The target was a DDT domain-containing protein from Planctomycetota.

Target sequence: MSSEPSIYEIAQQTRYPVDAFIFIQRGLDFTVRRIHGDVPKDLDPEDDSTNRHVSGQELCEGLREFAISQYGLMARTVLRRFKIYATEDFGHLVFAMVDAGAMRKTEEDSIADFVDVYDFSDAFGSELQLSQ

Starting nanobody, numbered sequentially like the target: QVQLVEYGGGSVQAGGYLRLSCVASGSNLFIPTMGWYRQAPGKERELVASIGFFGGTNYADSVKGRFTISRDNAKNTVYLQMNSLKPEDTAVYYCAAFAAGFSFEDYWGQGTQVTVSS

Computed backbone of the complex, before any changes:
């Protein structure tokens, strides 16, 4: 019997909690819908593809927007609890899923696409300080 | 490689119901969107309903309130409960899966006939 690892089992092989992987999956779904819209309402049988590919840079931007939509001013704090401190962490999460067969990439997709896409202080602001 | 198999098609009288299911197998691939399309003879394949991995749904106006899409992520199975069927619902119904990520692929079942007689 072929047994591929669950998202829980994938997370166990990394320093990231399961919630980080769930966040990436939710954010990918959000990003695909933002860039490519909903699935087509009508399909021409002779249409050669529905291309819904998302690059690493596009995913990072979508994850920023998704995190802000979900957590508002607390976005950076929540991401820190997920062990996500920089855009490269998004790459590590994505490629852990690619390596496990839970996500696919093109030949041109690289973890380098996730390095320094934006600075978290610019993207999410400074962490909240209650005793300012 | 993802393979899609539809179940549950058939013939029913107007006002009846059917439940379609579609099983996606062959991979643990993350499939953000699954759905049902239908195609009547001489028409384009049209979206009936779609559902996101986390539950967001979309329906064609012609089926709202009558059809319900649902999904079991553990089984990679999508369902279409079709109530209050009309002769206009007669079509071949196709399961679709839209895998997303860096490598984009869409997958289709072979289709299942639904026939609604008056």
């Amino acid at each position: 019997m072929s047994s591929e690892p669950s998202i829980y089992e994938i997370a166990q092989q990394t320093r990231y909690p399961v919630d980080a992987f769930i966040f990436i999956q939710r954010g990918l779904d959000f990003t695909v819908r933002r860039i490519h819209g909903d699935v087509p309402k009508d399909l021409d049988p002779e249409d050669d593809s529905t291309n819904r590919h998302v690059s690493g840079q596009e995913l990072c931007e979508g994850l920023r927007e998704f995190a802000i939509s979900q957590y508002g001013l607390m976005a950076r704090t929540v991401l820190r609890r997920f062990k996500i401190y920089a855009t490269e962490d998004f790459g590590h999460l994505v490629f852990a899923m690619v390596d496990a067969g839970a996500m696919r990439k093109t030949e041109e997709d690289s973890i380098a696409d996730f390095v320094d896409v934006y600075d978290f202080s610019d993207a999410f602001g400074s962490e909240l300080q209650l005793s300012q | 490689q993802v393979q899609l198999v539809e179940y549950g098609g058939g013939s029913v009288q107007a006002g009846g119901y059917l439940r379609l299911s579609c099983v996606a197998s062959g991979s643990n691939l993350f499939i953000p969107t699954m759905g049902w399309y239908r195609q009547a003879p001489g028409k384009e394949r049209e979206l009936v309903a779609s559902i996101g991995f986390f539950g967001g749904t979309n329906y064609a106006d012609s089926v709202k309130g009558r059809f319900t899409i649902s999904r079991d992520n553990a089984k990679n199975t999508v369902y279409l409960q079709m109530n209050s069927l009309k002769p206009e619902d007669t079509a071949v119904y196709y399961c679709a899966a839209f895998a997303a990520g860096f490598s984009f692929e869409d997958y289709w079942g072979q289709g299942t006939q639904v026939t609604v007689s008056s």

All structures and binding outcomes here were computed, not measured.

## Design 1: L29D and F102W

Binder Leu29 lay against target Met103 and Arg104, and binder Phe102 sat among target Val94, Phe95, Lys105 and Phe114. Swapping them for aspartate and tryptophan was predicted to diminish binding sharply. No reliable complex emerged, perhaps because the charge disrupted a nonpolar contact or the larger ring overfilled its pocket.

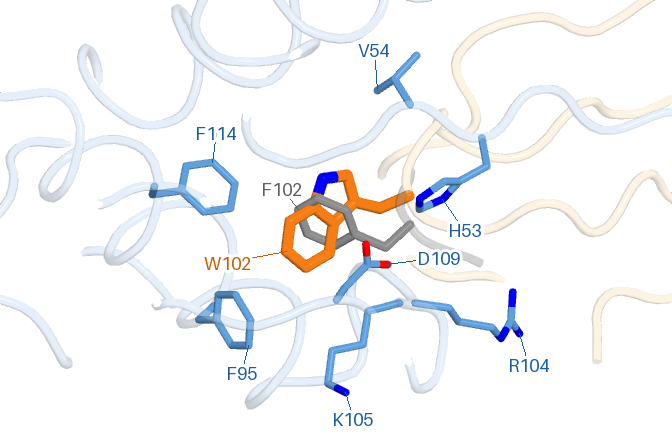
F102W near target Phe95, Lys105 and Phe114, with the old side chain gray, the new one orange and target residues blue. Only one of the repeated predictions is pictured each time, with dashes for its possible hydrogen bonds; some don't hold up in repeat predictions, and the text doesn't count them.

## Design 2: G56R and F102L

Binder Gly56 had no persistent partner, while Phe102 occupied the pocket by target Phe95. The modelled interaction got stronger, and this design became the template. Leu102 kept most pocket contacts and formed backbone hydrogen bonds with target Val54 and Arg104, while Arg56 lay against target Arg33 despite their like charges. Leucine may fit more comfortably, though neither swap was tested alone.

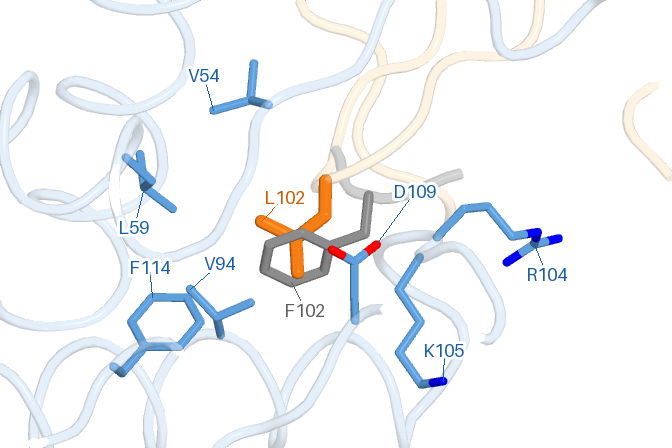
F102L among target Val54, Val94, Arg104 and Phe114.

## Design 3: N28V, L29E and S103D

Binder Asn28 hydrogen-bonded to target Glu4, Pro5 and Ala100, Leu29 touched target residues 102–104, and Ser103 paired its backbone with target Arg104. The variant was far less likely to bind, by the model. It found no dependable position, possibly because valine lacks asparagine's hydrogen-bonding amide and glutamate suits a nonpolar contact poorly.

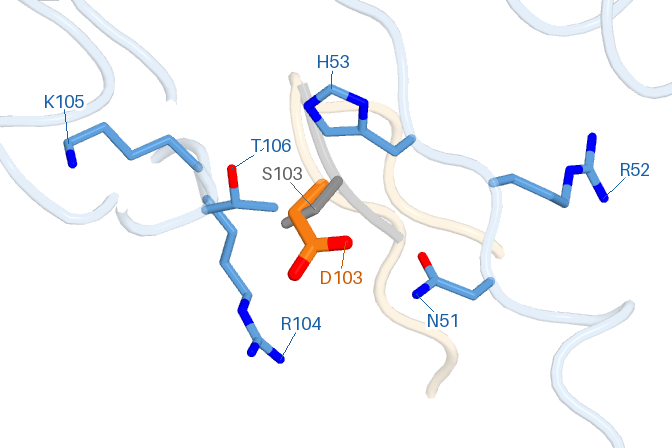
S103D beside target Arg104, Lys105 and Thr106.

## Design 4: L29Y and S103Y

Tyrosines replaced binder Leu29, beside target Met103, and Ser103, beside target Lys105. The pair was predicted to destabilize the complex severely. The binding arrangement was left uncertain, so crowding by either ring remained only a guess.

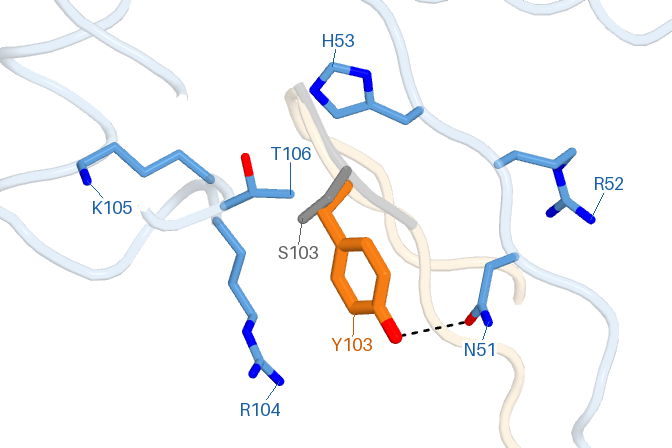
S103Y near target Asn51, Arg104 and Lys105.

## Design 5: N28L, N58R and E105H

Binder Asn28 bonded to the target's N-terminal segment, Asn58 grazed target Asp38, and Glu105 formed a salt bridge with target Arg104. The modelled interaction got much weaker. Arg58 gained a salt bridge to target Asp38, but His105 lost the one to Arg104, and Leu28 retained only target Glu4. The lost polar contacts probably outweighed the new one.

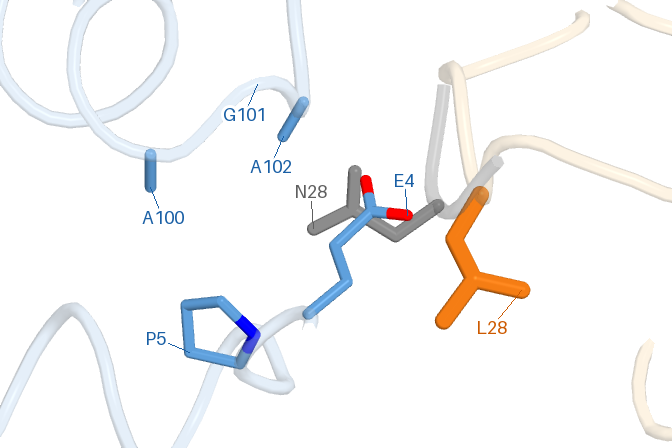
N28L near target Glu4, Pro5 and Ala102.

## Design 6: F30Q and S50F

Binder Phe30 rested on target Gln25 and Leu28 and made a backbone bond to target Ala102; binder Ser50 touched target Val39. Predicted binding diminished greatly. The model could not place this variant confidently. Glutamine removed a hydrophobic surface, and phenylalanine may have been too large beside Val39.

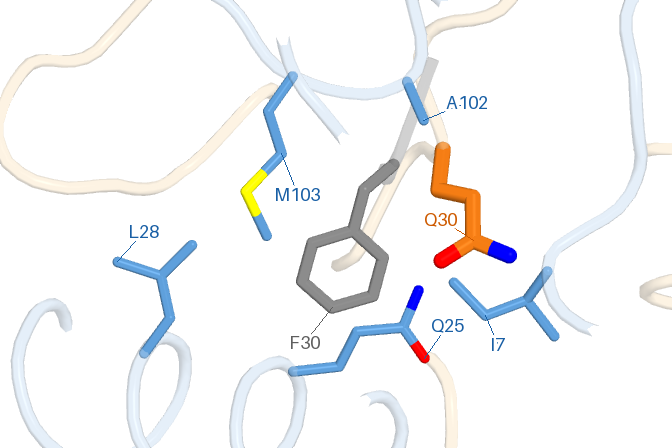
F30Q overlaid on the template's pose, near target Gln25, Leu28 and Ala102.

## Design 7: F30Y and G101K

One swap added a hydroxyl to binder Phe30, by target Gln25 and Leu28. The other put lysine at Gly101, which brushed target Leu28, Val54, Met103 and Arg104. By the model, binding became far less likely. No convincing complex formed, perhaps because position 101 had no room for a side chain or the hydroxyl was poorly accommodated.

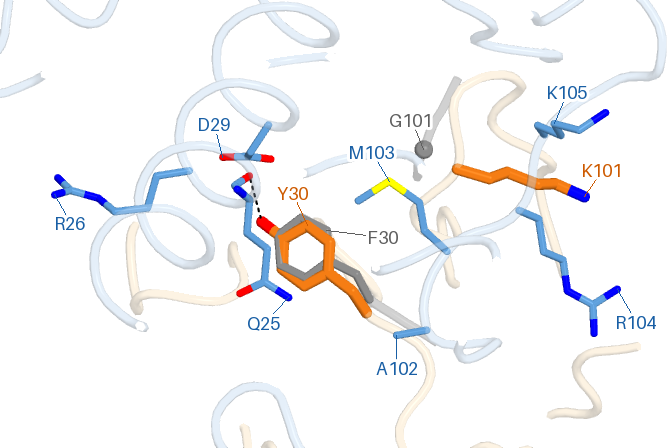
F30Y and G101K near target Gln25, Asp29, Met103 and Arg104.

## Design 8: N28R, F30T and P32N

In the binder's CDR1, Asn28 and Phe30 both engaged target Ala102 and nearby residues, while Pro32 skimmed target Asp29. The swaps were predicted to destabilize the complex. Arg28 and Thr30 made only glancing contacts and Asn32 no lasting ones, suggesting that the loop had lost both hydrogen bonds and hydrophobic packing.

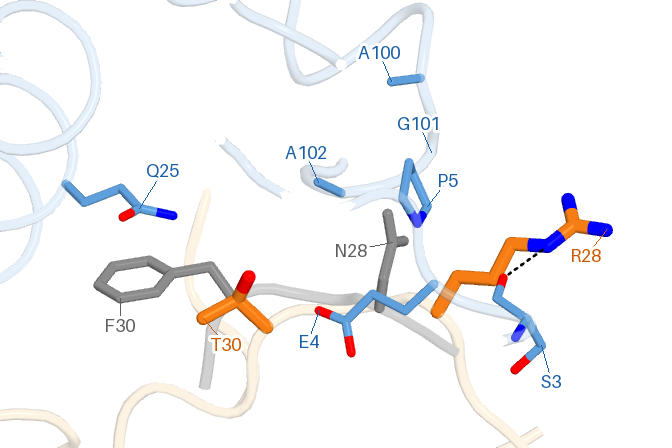
N28R and F30T near target Glu4, Pro5, Gln25 and Ala102.

## Design 9: F104I and D106V

Binder Phe104 touched target Val32, His36 and residues 52–54, and Asp106 formed a salt bridge with target Arg52. These swaps were predicted to boost binding and were carried into the template. Val106 had no steady partner, but Ile104 kept contact with target Val32, Arg52 and His53 and added a backbone bond to Arg52. The smaller side chain may have let the backbones approach, offsetting the lost salt bridge.

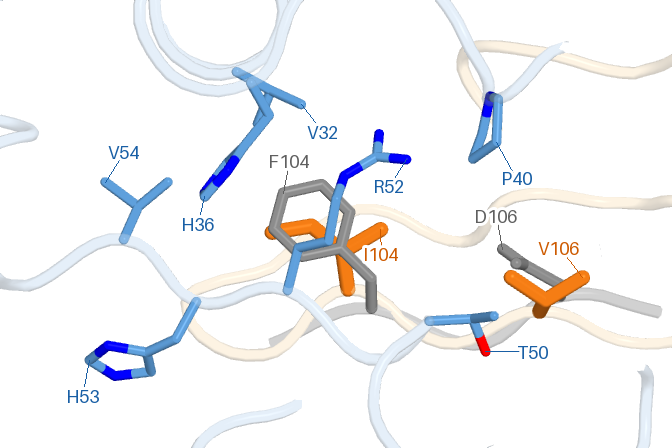
F104I and D106V near target Val32, His36 and Arg52.

## Design 10: L29Y and N58Y

Binder Leu29 lay along target Ala102, Met103 and Arg104, whereas Asn58 hardly reached target Asp38. With both changed to tyrosine, the modelled interaction weakened considerably. Tyr29 shifted to target Gly101 and Ala102, Tyr58 met target Lys41, and binder Leu102 lost target Phe114. As in design 4, a ring at position 29 may have fitted poorly.

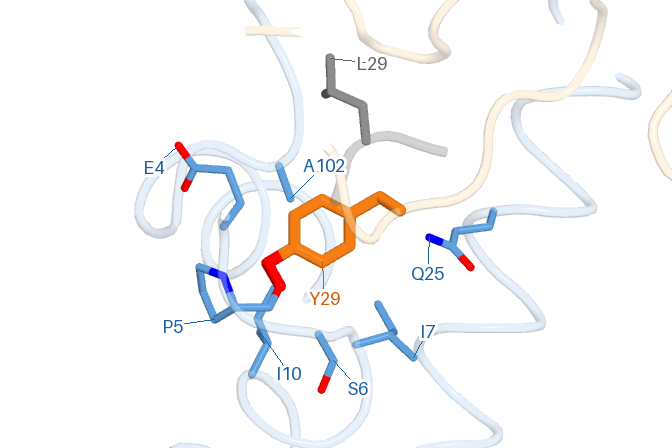
L29Y, with the template overlaid on the new pose, near target Glu4, Ile7 and Ala102.

## Design 11: F98T, A100V and S103R

Binder Phe98 covered target Val39, Pro40 and Leu43, Ala100 touched target Leu28, and Ser103 lay along target Arg104 and Lys105. This design was less likely to bind, by the model. Val100 added target Val32 and Arg103 added target Thr106, but Thr98 only grazed Pro40. Uncovering that hydrophobic loop was the likeliest cost.

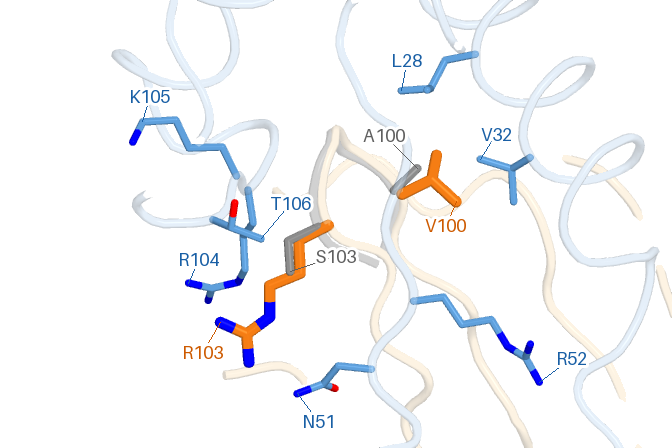
S103R and A100V near target Leu28, Val32, Lys105 and Thr106.

## Design 12: A100L, S103R and E105D

Binder Ala100 touched only target Leu28, while Ser103 and Glu105 both adjoined target Arg104. The combination was predicted to stabilize the complex and became the template. Leu100 spread across target Gln25, Leu28, Asp29 and Met103, and Asp105 formed a salt bridge with Arg104. Binder Arg103 reached target Thr106 but brought positive charge near Arg104. Fuller packing and the salt bridge plausibly helped, although no swap was isolated.

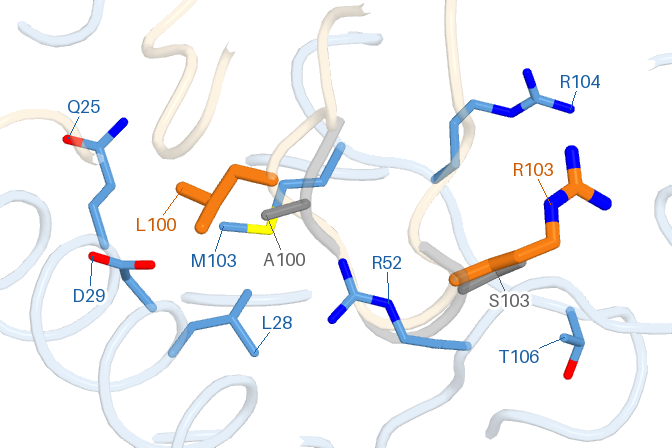
S103R and A100L near target Gln25, Leu28, Met103 and Arg104.

## Design 13: G52S, F54Y and T57I

Of these binder CDR2 residues, only Phe54 made regular contact, with target Arg26. Predicted binding was essentially unchanged, and the template stayed. Tyr54 additionally touched target Asp29, but Ser52 and Ile57 found no partners, and binder Asn28 lost its packing against target Pro5.

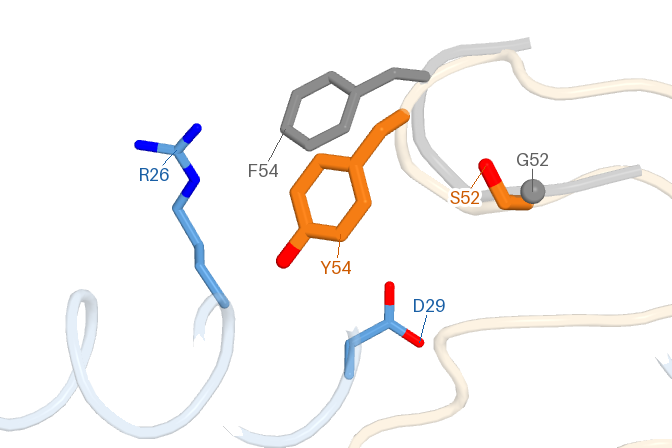
F54Y and G52S near target Arg26 and Asp29.

## Design 14: L29D, L100T and R103Y

Binder Leu29 now only brushed target Glu4 and Ala102, Leu100 covered the patch around target Leu28, and Arg103 ran along target residues 104–106. The modelled interaction became far weaker. Tyr103 gained a hydrogen bond to target Asn51, but Thr100 retained only target Met103 and Asp29 of the binder made little contact. Removing two leucines probably sacrificed too much nonpolar surface.

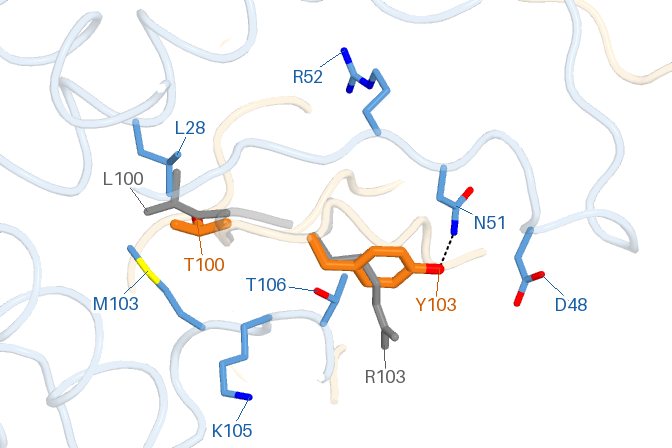
R103Y and L100T near target Leu28, Asn51, Met103 and Lys105.

## Design 15: G52S, F53M and F54Y

Binder Gly52 and Phe53 lacked stable partners, and Phe54 leaned on target Arg26. The variant was more likely to bind, by the model, and became the template. Tyr54 again added target Asp29, and binder Phe30 gained target Leu28 and Met103. Compared with design 13, this one had F53M instead of T57I. Neither position steadily touched the target, so any benefit was presumably indirect.

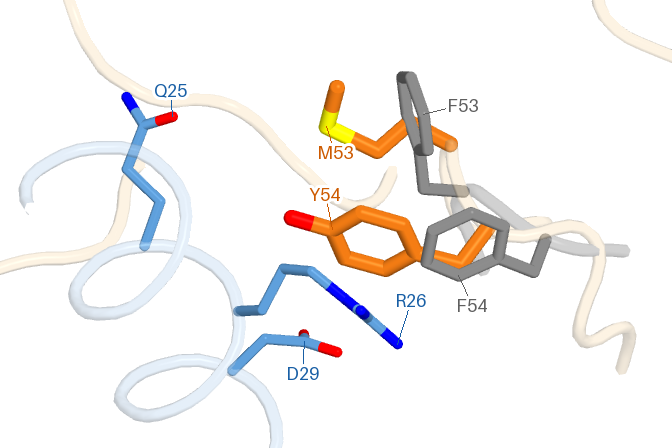
F54Y and F53M near target Gln25, Arg26 and Asp29.

## Design 16: F98Y, L100R and G101Y

Binder Phe98 sat on target Val39, Pro40 and Leu43, Leu100 on target Leu28, Asp29 and Val32, and Gly101 close to target Met103. A large destabilization of the complex was predicted. No trustworthy arrangement was found. Arginine put charge on a largely nonpolar patch, and, as in design 7, replacing the glycine may have caused crowding.

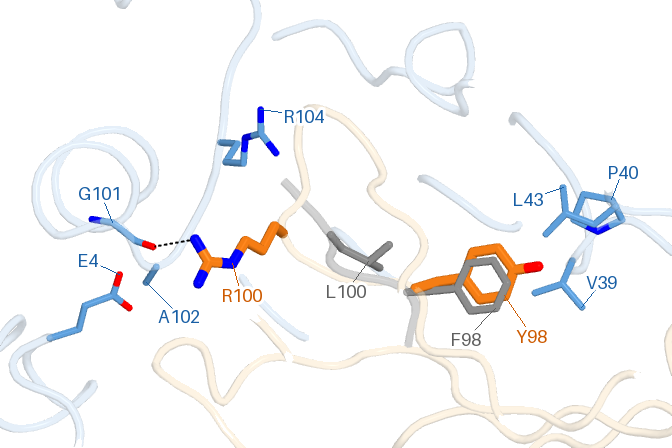
L100R and F98Y with target Val39, Pro40, Leu43 and Arg104.

## Design 17: S27P and Y54I

Binder Ser27 lightly touched target Glu4, and Tyr54 lay against target Arg26 and Asp29. The swaps were predicted to diminish binding. Neither new residue held a contact, and binder Asn28 lost its bonds to target Glu4 and Pro5. Proline may have distorted CDR1, while isoleucine apparently lacked the ring's reach.

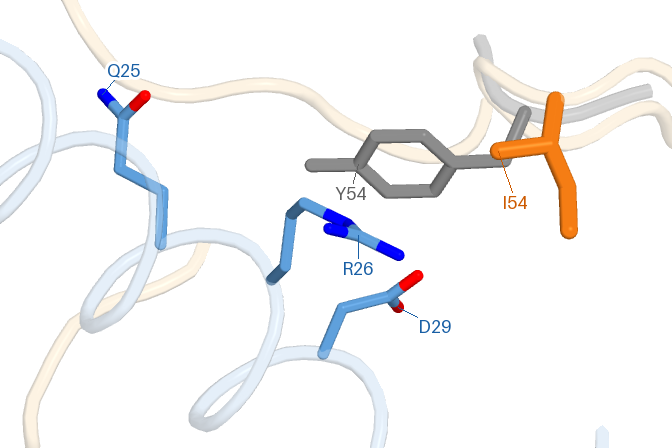
Y54I near target Gln25, Arg26 and Asp29.

## Design 18: F30H and P32Y

Binder Phe30 engaged target Gln25, Leu28, Ala102 and Met103, and Pro32 touched target Asp29. The modelled interaction got weaker. Both replacements lost these contacts, and binder Asn28 released target Glu4 and Pro5. New hydrogen bonds from binder Ser27 and Asn58 apparently could not compensate for the loosened CDR1.

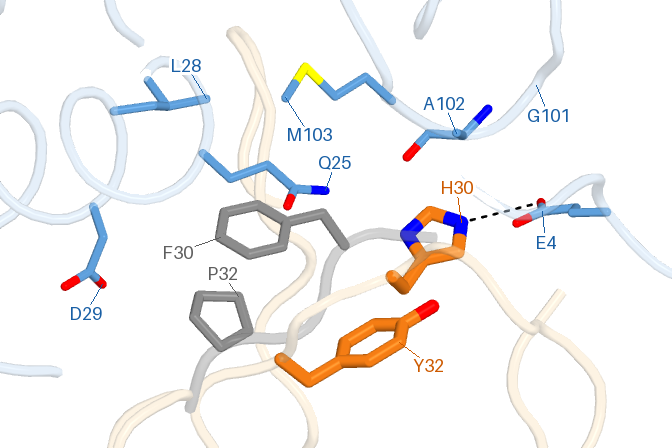
F30H and P32Y near target Gln25, Leu28, Asp29 and Met103.

## What the predictions favored

Design 15 was best overall, with a confidently modelled interface and far stronger predicted binding than the start. It carried G52S, F53M, F54Y, G56R, A100L, F102L, S103R, F104I, E105D and D106V.

Final sequence: QVQLVEYGGGSVQAGGYLRLSCVASGSNLFIPTMGWYRQAPGKERELVASISMYGRTNYADSVKGRFTISRDNAKNTVYLQMNSLKPEDTAVYYCAAFALGLRIDVYWGQGTQVTVSS

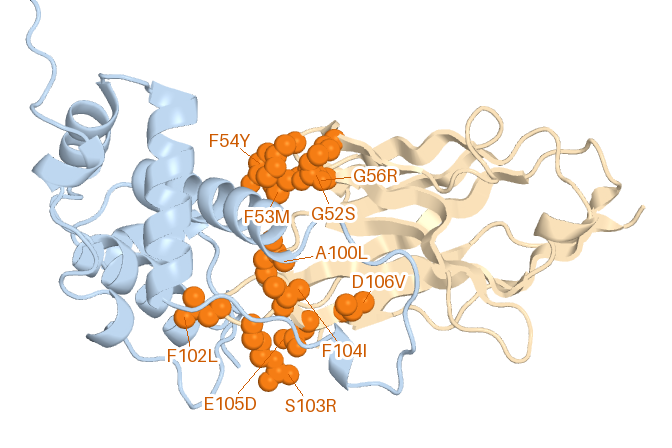
The final complex, with the target pale blue, the binder pale orange and side chains differing from the start as orange spheres.

Because swaps always came in groups, preferences at single positions remained inferences. The predictions favored medium-sized aliphatic residues in the binder's CDR3: Leu100 against target Leu28 and Val32, Leu102 in the pocket of target Val94, Phe95 and Phe114, and Ile104 against target Val32 and Arg52. This loop also paired its backbone with target Arg52, Val54 and Arg104, keeping glycine at binder position 101 and an acid at 105 to meet Arg104.

In CDR1, the model favored the original Asn28, Leu29 and Phe30, which supplied hydrogen bonds and packing around target Pro5, Leu28, Ala102 and Met103. In CDR2, it favored an aromatic residue at 54 against target Arg26, accompanied by Arg56, which ultimately formed a salt bridge with target Asp29. Binder Phe98, with framework Tyr37, Arg45, Leu47 and Trp108, held the target loop from Val39 to Pro45.

The predictions disfavored designs that replaced binder residues 28–30, put a large side chain at 101, or made 98 or 100 more polar. An added salt bridge or hydrogen bond did not rescue designs that gave up these core contacts.